Fitting an antibody to diaminopimelate epimerase

A phenylalanine sits in a loop at the tail of our target, a diaminopimelate epimerase sequence from Bacillaceae, and both chains of the starting antibody Fv gather around it. The rest of the site spans a neighboring helix and a strand.

Target sequence: MSEDYAFRFHIKDSYPIDKPETKEAVVFTKIKTKAGDILFEGDVRVHVTSIGIFPVVKDIASAVSNKSLRQLLTAEVKRYVRPHRNFL

Starting antibody: VH: EVKLVESGGGLVQPGGSLTLSCATSGFDFDMFEMYWVRQTPEKRLEWVAYIYTDDDEKYYSDAVKGRFTISRDNAKNTLFLQMSRLKSEDTAVYYCARGQPFFLLYWGQGTSVTVSS VL: DVVMTQTPLSLPVSLGDQASISCRSSQSVKGRSGRNYFHWYLQKPGQSPKLLIYKATNRLSGVPDRFSGSGSGTDFTLKISRVEAEDLGVYFCSQSLSEFQITFGGGTKLEIK

Folding the sequences together gives this model.
């Protein structure tokens, strides 16, 4: 599954939101097949809190329809955001 | 402790080639975007190249596009800059730097490149 | 391209003085949220540049509170309330609003009179 896709992420913006200790990161996301076909190119919002990193479910669902790919996207964007969380 | 150590600089004639290396340690190299930035003899800082967390997404300043190649070996925690068709205006101290999405948090000590007849 | 213009180019001071360094960008460096993607670096003599302040106002951990950043959009200021010998060097402003390209100001040399 993960070998069939390439993910490109870039945090475009981040700001506090009206929830305690929560930052929202706007993550440009591009998903390609290994053949180079673009499956998705757009923004995915990610909520960064004291207890975890939570990609916005609605944005994940809008990006791709395949459930296994949604799970992979969720995991990959969290992995990308995690090392930057203290500078958002 | 995060460390970035550049090497491979030197004196080279115009039209020559040189490959710079940046050995990294103290962080998960494969999770960070990396940059090359150079400092001219006039002390100006100029972005040179960018590479994503893998070796597939690369971008270059207009001054070096087509002549320089950035690459990375994530298994060896090493960043590279392959420079060809060098010009006198490429004379600079070359830094590797670890990207955070908005700024460069850690910089190496730099390696000096002089392009002179 | 976004051009970053620093003033002054050289700032001679006595230890204990206040210092102020200005930087102007040719275009706004605000993201859509209103946050400023603008940063200050210090290069001490014989060293590489080091980040001091990110997103205009946030001091990096370990940066003394005598450093403060302010400004928005196109006009930014770094202030040092009481200059110490360890503060000497060249200060660079930088913007990072574009995806891959980082541009720097020309530098301000803080030096002893």
């Amino acid at each position: 599954m993960s070998e069939d896709y390439a993910f490109r992420f870039h945090i475009k913006d981040s700001y506090p939101i009206d929830k305690p200790e929560t930052k929202e990161a706007v993550v440009f996301t591009k998903i390609k097949t290994k053949a180079g076909d673009i499956l998705f190119e757009g923004d995915v919002r990610v909520h960064v809190t004291s207890i975890g990193i939570f990609p916005v479910v609605k944005d994940i669902a809008s990006a791709v329809s395949n459930k296994s790919l949604r799970q992979l996207l969720t995991a990959e964007v969290k992995r990308y955001v995690r090392p930057h969380r203290n500078f958002l | 402790e995060v460390k970035l150590v550049e090497s491979g600089g030197g004196l080279v004639q115009p039209g020559g080639s040189l490959t710079l290396s940046c050995a990294t340690s103290g962080f998960d190299f494969d999770m960070f975007e990396m940059y090359w930035v150079r400092q001219t003899p006039e002390k100006r800082l100029e972005w040179v190249a960018y590479i994503y967390t893998d070796d597939d997404e690369k971008y270059y300043s207009d001054a070096v596009k087509g002549r320089f190649t950035i690459s990375r070996d994530n298994a060896k925690n090493t960043l590279f800059l392959q420079m060809s068709r060098l010009k006198s205006e490429d004379t600079a101290v070359y830094y590797c730097a670890r990207g955070q999405p908005f700024f460069l948090l850690y910089w190496g000590q730099g390696t000096s490149v002089t392009v002179s007849s | 391209d976004v051009v970053m213009t620093q003033t002054p180019l050289s700032l001679p001071v006595s230890l204990g003085d206040q210092a102020s360094i200005s930087c102007r960008s040719s275009q706004s460096v605000k993201g859509r949220s209103g946050r400023n993607y603008f940063h200050w670096y210090l290069q001490k003599p014989g060293q590489s540049p080091k980040l001091l302040i990110y997103k205009a106002t946030n001091r990096l951990s370990g940066v003394p509170d005598r450093f403060s950043g302010s400004g928005s959009g196109t006009d930014f200021t770094l202030k040092i309330s009481r200059v110490e010998a360890e503060d000497l060097g060249v200060y660079f402003c930088s913007q990072s609003l574009s995806e891959f390209q980082i541009t720097f100001g020309g530098g301000t040399k803080l030096e002893i009179k």

That residue is Phe87. Antibody residues are marked heavy or light, and all others belong to the target. Numbering runs sequentially along each chain and follows no antibody scheme. Every structure and outcome here is a computed prediction, untested by experiment. Each design mutates the best one so far, the incumbent, and is compared with it; only an improvement is carried forward.

1. Q: Would ordering heavy Phe102Leu give me a better binder? A: No, a worse one is predicted. In CDR-H3, the phenylalanine rests against Ile11 and Asp13 on the target strand, whereas leucine only grazes His10, Ile11 and Lys12. New polar contacts elsewhere apparently cannot make up for the ring's packing. The starting design remains the incumbent.

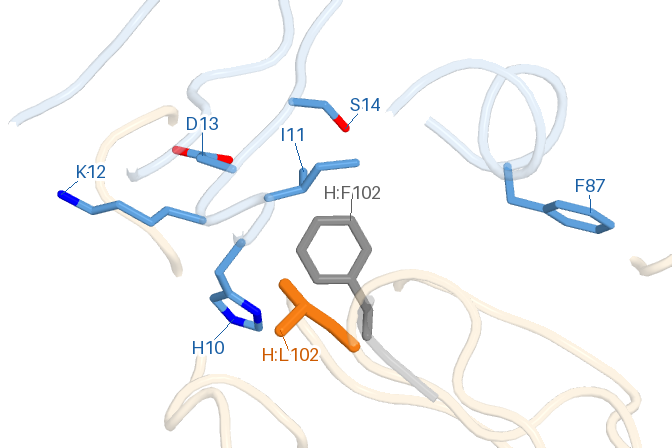
Heavy Phe102Leu near target Ile11 and Asp13, with the old side chain gray, the new one orange and target residues blue. The close-ups each come from a single predicted structure, whose polar contacts are dashed; the discussion ignores those that don't recur across predictions.

2. Q: What is the verdict on heavy Pro101Leu with light Phe100Tyr: tighter, looser or the same? A: About the same, as modelled. The CDR-H3 leucine keeps proline's contacts with Ile11 and His84, reaches Phe87 and Leu88, and hydrogen-bonds to His84 through its backbone. Light position 100, in CDR-L3, makes no lasting contact either way. Light Tyr37 loses some of its hold on the strand, which may offset the gains.

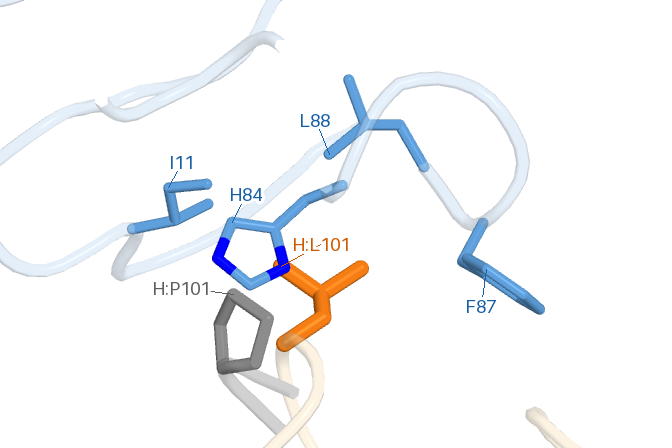
Heavy Pro101Leu with target Ile11, His84, Phe87 and Leu88.

3. Q: Do light Ser33Asp and light Tyr54Met improve binding, or are they a liability? A: They are a large predicted liability. The CDR-L1 serine hydrogen-bonds to Asp13 and leans on Tyr15; aspartate loses all of this, plausibly because Asp13 repels it. Meanwhile, methionine gives up the framework tyrosine's packing against Phe87. Either mutation could account for much of the damage.

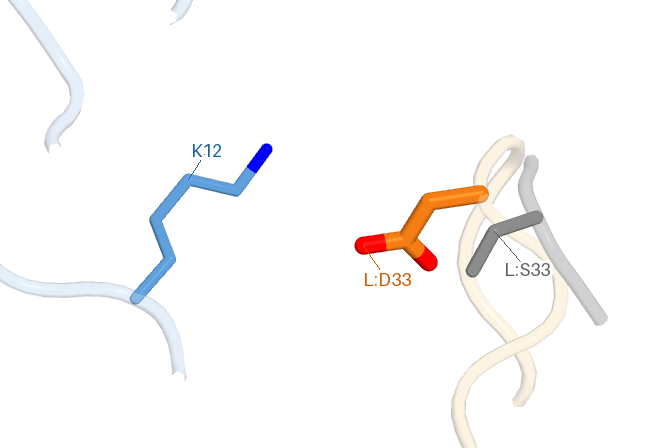
Light Ser33Asp near target Lys12, with the old binder laid onto the new pose.

4. Q: What happens to affinity when heavy Pro101Arg is introduced? A: Predicted affinity rises. Arginine retains the packing against Ile11 and His84 and adds hydrogen bonds to His10 and the Ile11 backbone, which proline cannot donate. Heavy Gln100 also gains a bond to the Pro83 backbone. These gains seem to outweigh the contacts that heavy Glu33 and heavy Tyr52 lose with Tyr80. This becomes the incumbent.

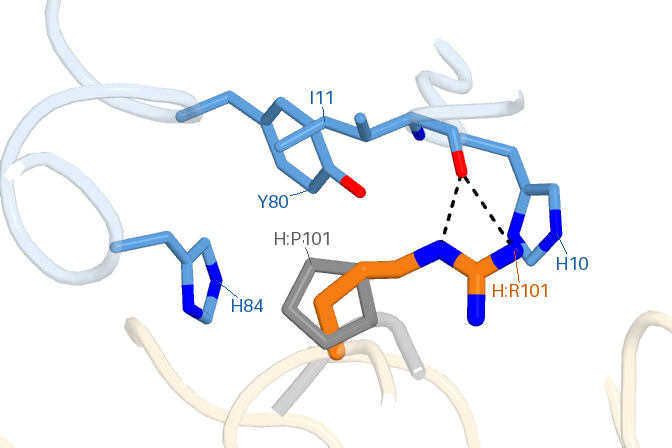
Heavy Pro101Arg with target His10, Ile11, Tyr80 and His84.

5. Q: What is the call on light Tyr37Pro: keep, cut or indifferent? A: Cut; computed binding worsens. This CDR-L1 tyrosine lies against Asp13 and hydrogen-bonds to it and to the Ser14 backbone. Proline has no stable contact with the target. The cost could come from those missing interactions, from proline's constraint on the loop, or from both.

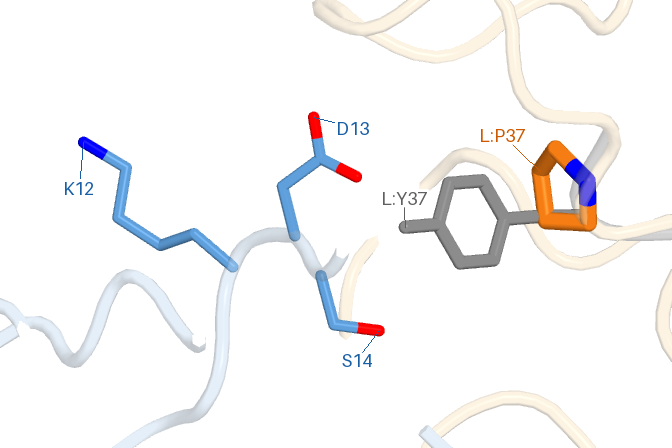
Light Tyr37Pro beside target Lys12, Asp13 and Ser14.

6. Q: Would light Arg35Gln with light Glu99Tyr give me a better binder than I have now? A: Yes, a better one is predicted. In CDR-L1, glutamine lies against Tyr15 where arginine touched Pro16. In CDR-L3, tyrosine takes over glutamate's contact with His10, and its ring may suit the histidine better. Light Lys55 gains a bond to the Ser14 backbone, while heavy Arg101 lets go of His10. Both mutations join the incumbent, with their separate contributions unknown.

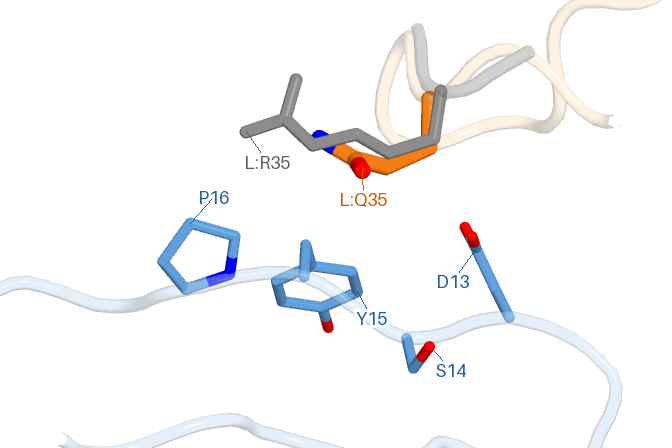
Light Arg35Gln beside target Ser14, Tyr15 and Pro16.

7. Q: Is binding tighter, looser or the same with heavy Glu57Leu and light Ser33Phe? A: Looser, by prediction. In CDR-H2, leucine still touches Arg8 but cannot reproduce glutamate's salt bridge to it or its hydrogen bond to His10. Phenylalanine keeps the Tyr15 contact but forfeits serine's bonds to Asp13. Both put a greasy group beside a charged partner, so both are suspects.

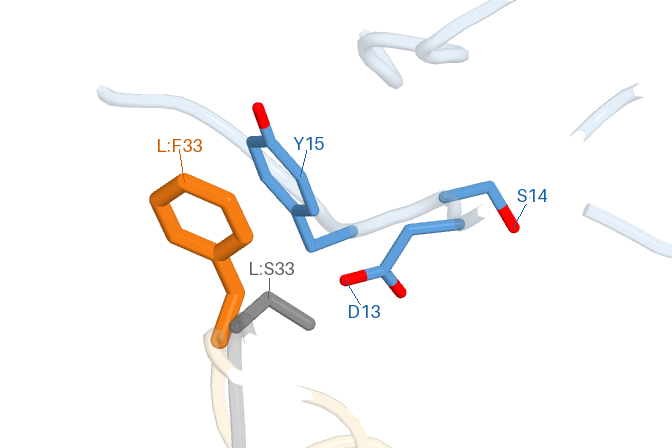
Light Ser33Phe with target Asp13, Ser14 and Tyr15.

8. Q: Do heavy Arg101Ala and light Tyr37Leu help binding, or are they a liability? A: Neither; the pair is modelled as roughly neutral. Alanine drops arginine's bonds to Tyr80 and the Ile11 backbone, but stays against His84 and bonds to it through its own backbone. Heavy Glu33 regains its bond to Tyr80. Leucine loses tyrosine's hold on Asp13 and Ser14. A gain may be cancelling a loss, or both mutations may matter little.

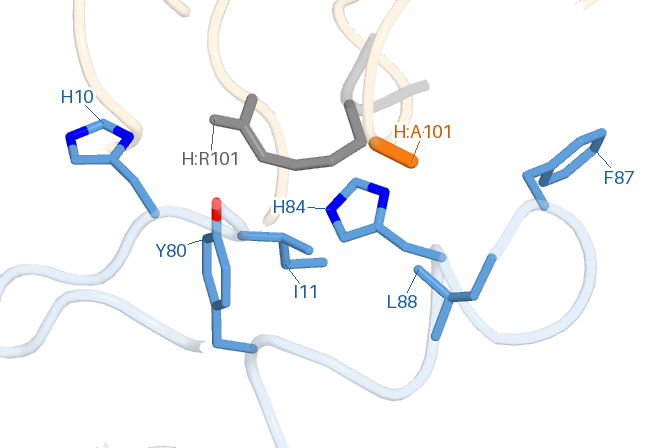
Heavy Arg101Ala with target Ile11, Tyr80 and His84.

9. Q: What happens to affinity when heavy Arg101Ala comes with heavy Met31Asp instead? A: Computed affinity rises. In CDR-H1, aspartate turns methionine's packing against Arg79 into a salt bridge and still touches Pro83. Alanine again makes its backbone bond to His84, and heavy Glu33 and heavy Tyr52 return to Tyr80, perhaps because the small side chain leaves room. Some contacts with Arg8 and His10 disappear. The pair enters the incumbent, though neither can claim sole credit.

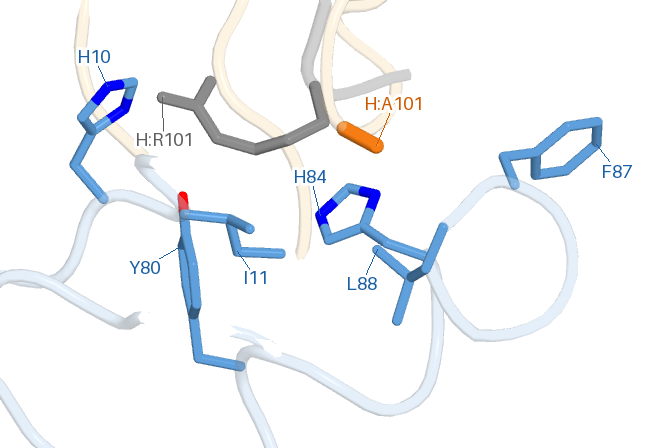
Heavy Arg101Ala among target His10, Ile11, Tyr80 and His84.

10. Q: Keep, cut or indifferent for heavy Glu33Thr with heavy Gln100Tyr? A: Cut; predicted binding is far worse. The shorter threonine in CDR-H1 loses glutamate's bond and packing with Tyr80. In CDR-H3, tyrosine still meets Phe87 but lacks glutamine's bonds to His84 and the Pro83 backbone. Heavy Phe32 also slips off His84. Together, the mutations appear to undo much of the grip on the helix.

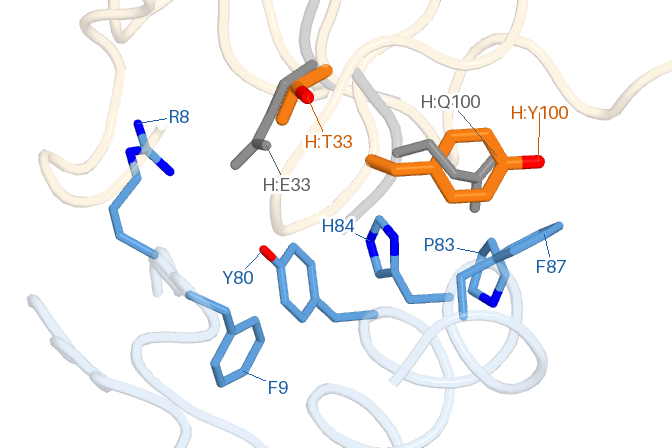
Heavy Gln100Tyr and heavy Glu33Thr with target Tyr80, Pro83, His84 and Phe87.

11. Q: Would ordering light Tyr99Gln get me a better binder? A: No, an equivalent one is expected. Glutamine lies against His10 as tyrosine does and adds a hydrogen bond, while heavy Asp54 gains a salt bridge to Arg8. Such bonds may gain little when they replace bonds to water. The incumbent keeps its tyrosine.

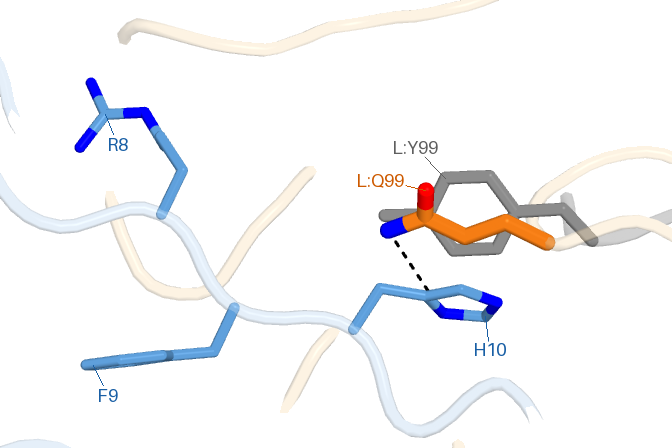
Light Tyr99Gln beside target Arg8, Phe9 and His10.

12. Q: What is the verdict on light Ser33Trp: tighter, looser or the same? A: Looser, as modelled. Tryptophan preserves the backbone bond to Asp13 and packs against both Asp13 and Tyr15, but serine's side-chain bond to Asp13 is gone. With no second mutation involved, this suggests that a small hydroxyl suits the spot better than added bulk, consistent with designs 3 and 7.

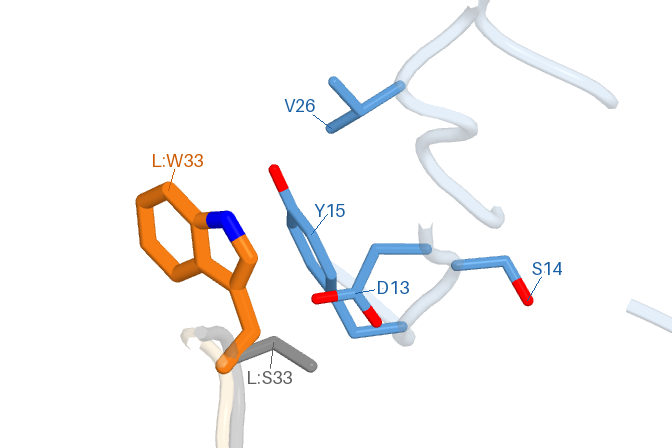
Light Ser33Trp with target Asp13, Ser14, Tyr15 and Val26.

13. Q: Do light Arg32Lys and light Tyr99Gln improve binding, or are they a liability? A: Neither; the prediction is about neutral. In CDR-L1, arginine and lysine alike merely brush Asp13, so there is probably little to lose. Glutamine again bonds to His10 without evident benefit. Heavy Asp54 picks up Arg8, and heavy Tyr52 loses its packing against Phe9.

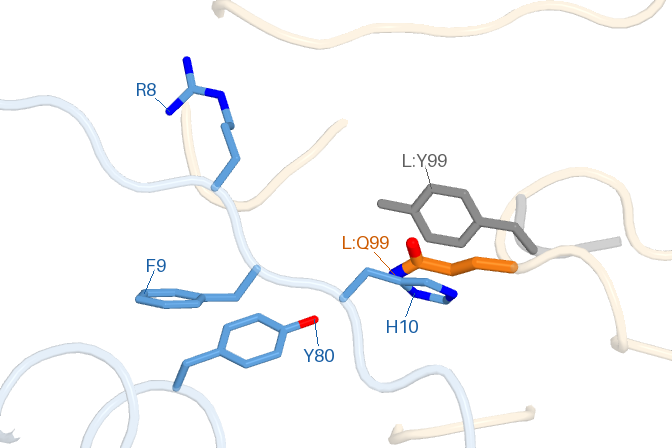
Light Tyr99Gln with target Arg8, Phe9, His10 and Tyr80.

14. Q: What happens to affinity with heavy Leu105Val and light Tyr99Trp? A: Predicted affinity holds steady. The smaller valine in CDR-H3 still reaches Phe87, although light Tyr54 no longer does. Tryptophan keeps the His10 packing and adds a hydrogen bond. Each replacement seems to do much the same job as its predecessor.

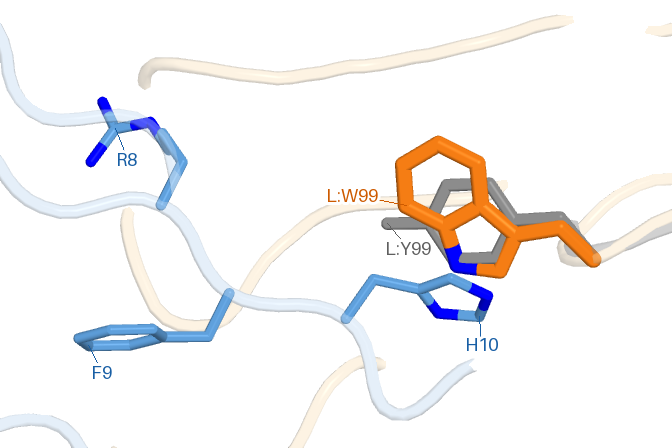
Light Tyr99Trp beside target Arg8, Phe9 and His10.

15. Q: What is the call on heavy Phe32Trp with heavy Tyr52His? A: Cut; modelled binding worsens. In CDR-H1, tryptophan covers Pro83 and His84 as phenylalanine does. In CDR-H2, histidine retains the Arg8 contact and the bond to the Phe9 backbone, but loses tyrosine's packing against Phe9 and Tyr80. Heavy Glu33 also leaves Tyr80. The contacts point toward the smaller ring, though the pairing leaves that unproven.

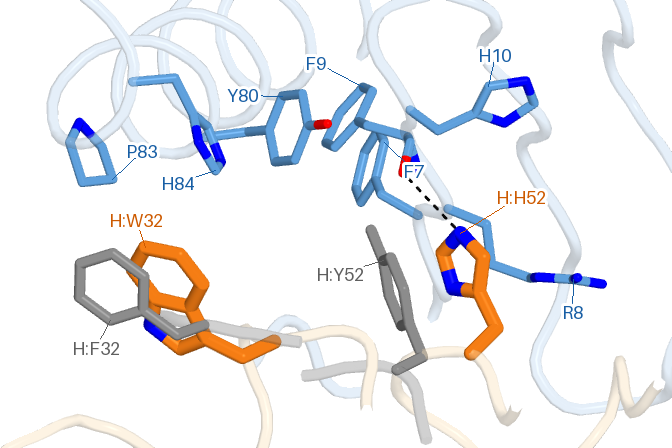
Heavy Tyr52His and heavy Phe32Trp with target Arg8, Phe9, Tyr80, Pro83 and His84.

16. Q: Would heavy Tyr50Leu with heavy Tyr52Arg give me a better binder? A: No, a far worse one is predicted. Arginine bonds to His10, but abandons Phe9 and Tyr80 and brings a positive charge close to Arg8, where repulsion is likely. Heavy Glu33 again loses Tyr80. Heavy position 50, also in CDR-H2, has no persistent target contact before or after, though it could matter indirectly.

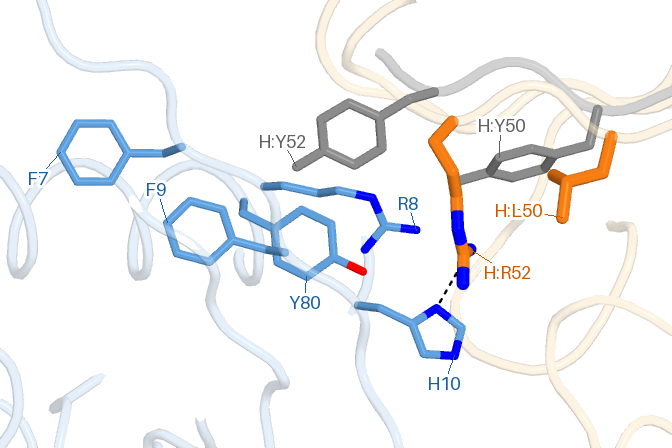
Heavy Tyr52Arg and heavy Tyr50Leu with target Arg8, Phe9, His10 and Tyr80.

17. Q: Tighter, looser or the same with heavy Asp31Ser and light Arg32Asn? A: About the same, by prediction. Serine gives up the Arg79 salt bridge and only skims Pro83, while asparagine stays as marginal to Asp13 as arginine. The bridge therefore looks dispensable, hinting that heavy Ala101 matters to the gain in design 9.

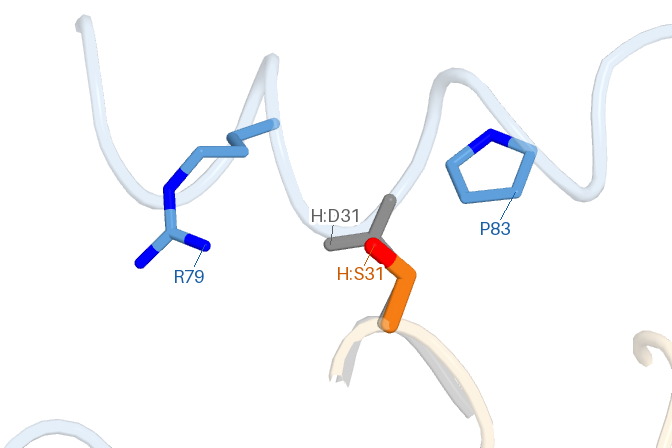
Heavy Asp31Ser beside target Arg79 and Pro83.

18. Q: Does heavy Phe102Ile improve binding, or is it a liability? A: It is a predicted liability. Phenylalanine now spans Ile11, Asp13, Ser14 and Leu88, linking the target's strand and tail, whereas isoleucine scarcely reaches Ile11. As with leucine in design 1, being hydrophobic seems insufficient without the ring's broad, flat surface.

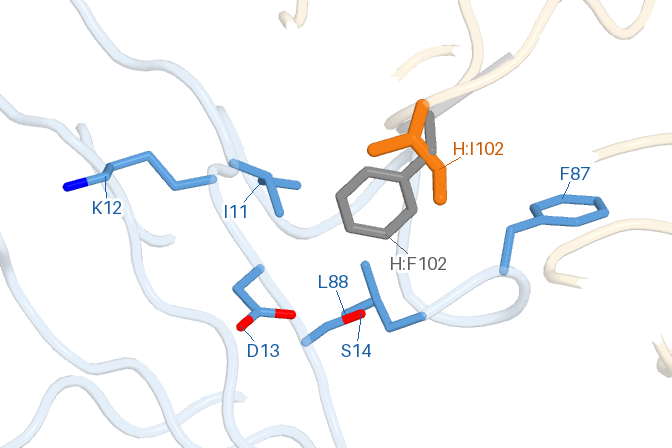
Heavy Phe102Ile with target Ile11, Asp13, Ser14 and Leu88.

The best overall is design 9, predicted to bind far better than the start. It carries heavy Met31Asp, heavy Pro101Ala (by way of arginine), light Arg35Gln and light Glu99Tyr, and its interface is modelled with confidence.

Final antibody: VH: EVKLVESGGGLVQPGGSLTLSCATSGFDFDDFEMYWVRQTPEKRLEWVAYIYTDDDEKYYSDAVKGRFTISRDNAKNTLFLQMSRLKSEDTAVYYCARGQAFFLLYWGQGTSVTVSS VL: DVVMTQTPLSLPVSLGDQASISCRSSQSVKGRSGQNYFHWYLQKPGQSPKLLIYKATNRLSGVPDRFSGSGSGTDFTLKISRVEAEDLGVYFCSQSLSYFQITFGGGTKLEIK

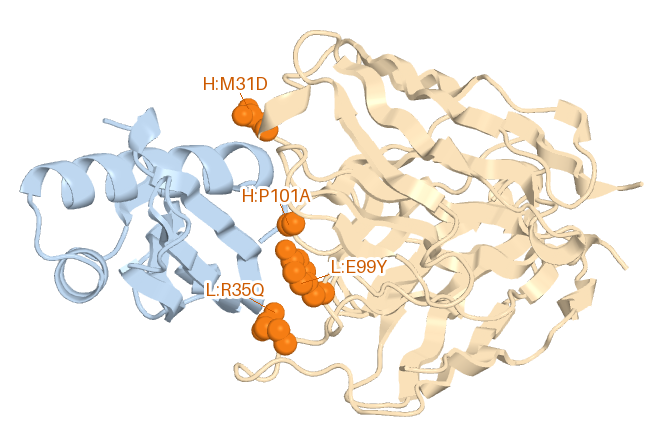
The whole final complex, with the target pale blue, the binder pale orange and side chains that differ from the start as orange spheres.

So what does this target want? Along the strand, the predictions favor an aromatic ring at heavy 102 and a small hydrogen-bonding serine at light 33, facing Asp13. Light Tyr37 also engages Asp13; proline there hurts, although leucine is tolerated alongside heavy Arg101Ala. Near Arg8, they favor the acidic heavy Glu57 and the ring of heavy Tyr52, which also reaches Phe9 and Tyr80.

On the helix, they favor polar partners: heavy Glu33 for Tyr80, and heavy Gln100 for Pro83 and His84, with a small alanine at heavy 101. These preferences, like those near Arg8, rest on paired mutations. Phe87 sits among aromatic and aliphatic side chains, including heavy Phe103, heavy Leu105, light Tyr54 and light Leu60.

There is latitude at heavy 31, heavy 105, light 32 and light 99. The predictions discourage leucine or isoleucine at heavy 102, bulk or negative charge at light 33, positive charge beside Arg8, and stripping away the hydrogen bonds to the helix.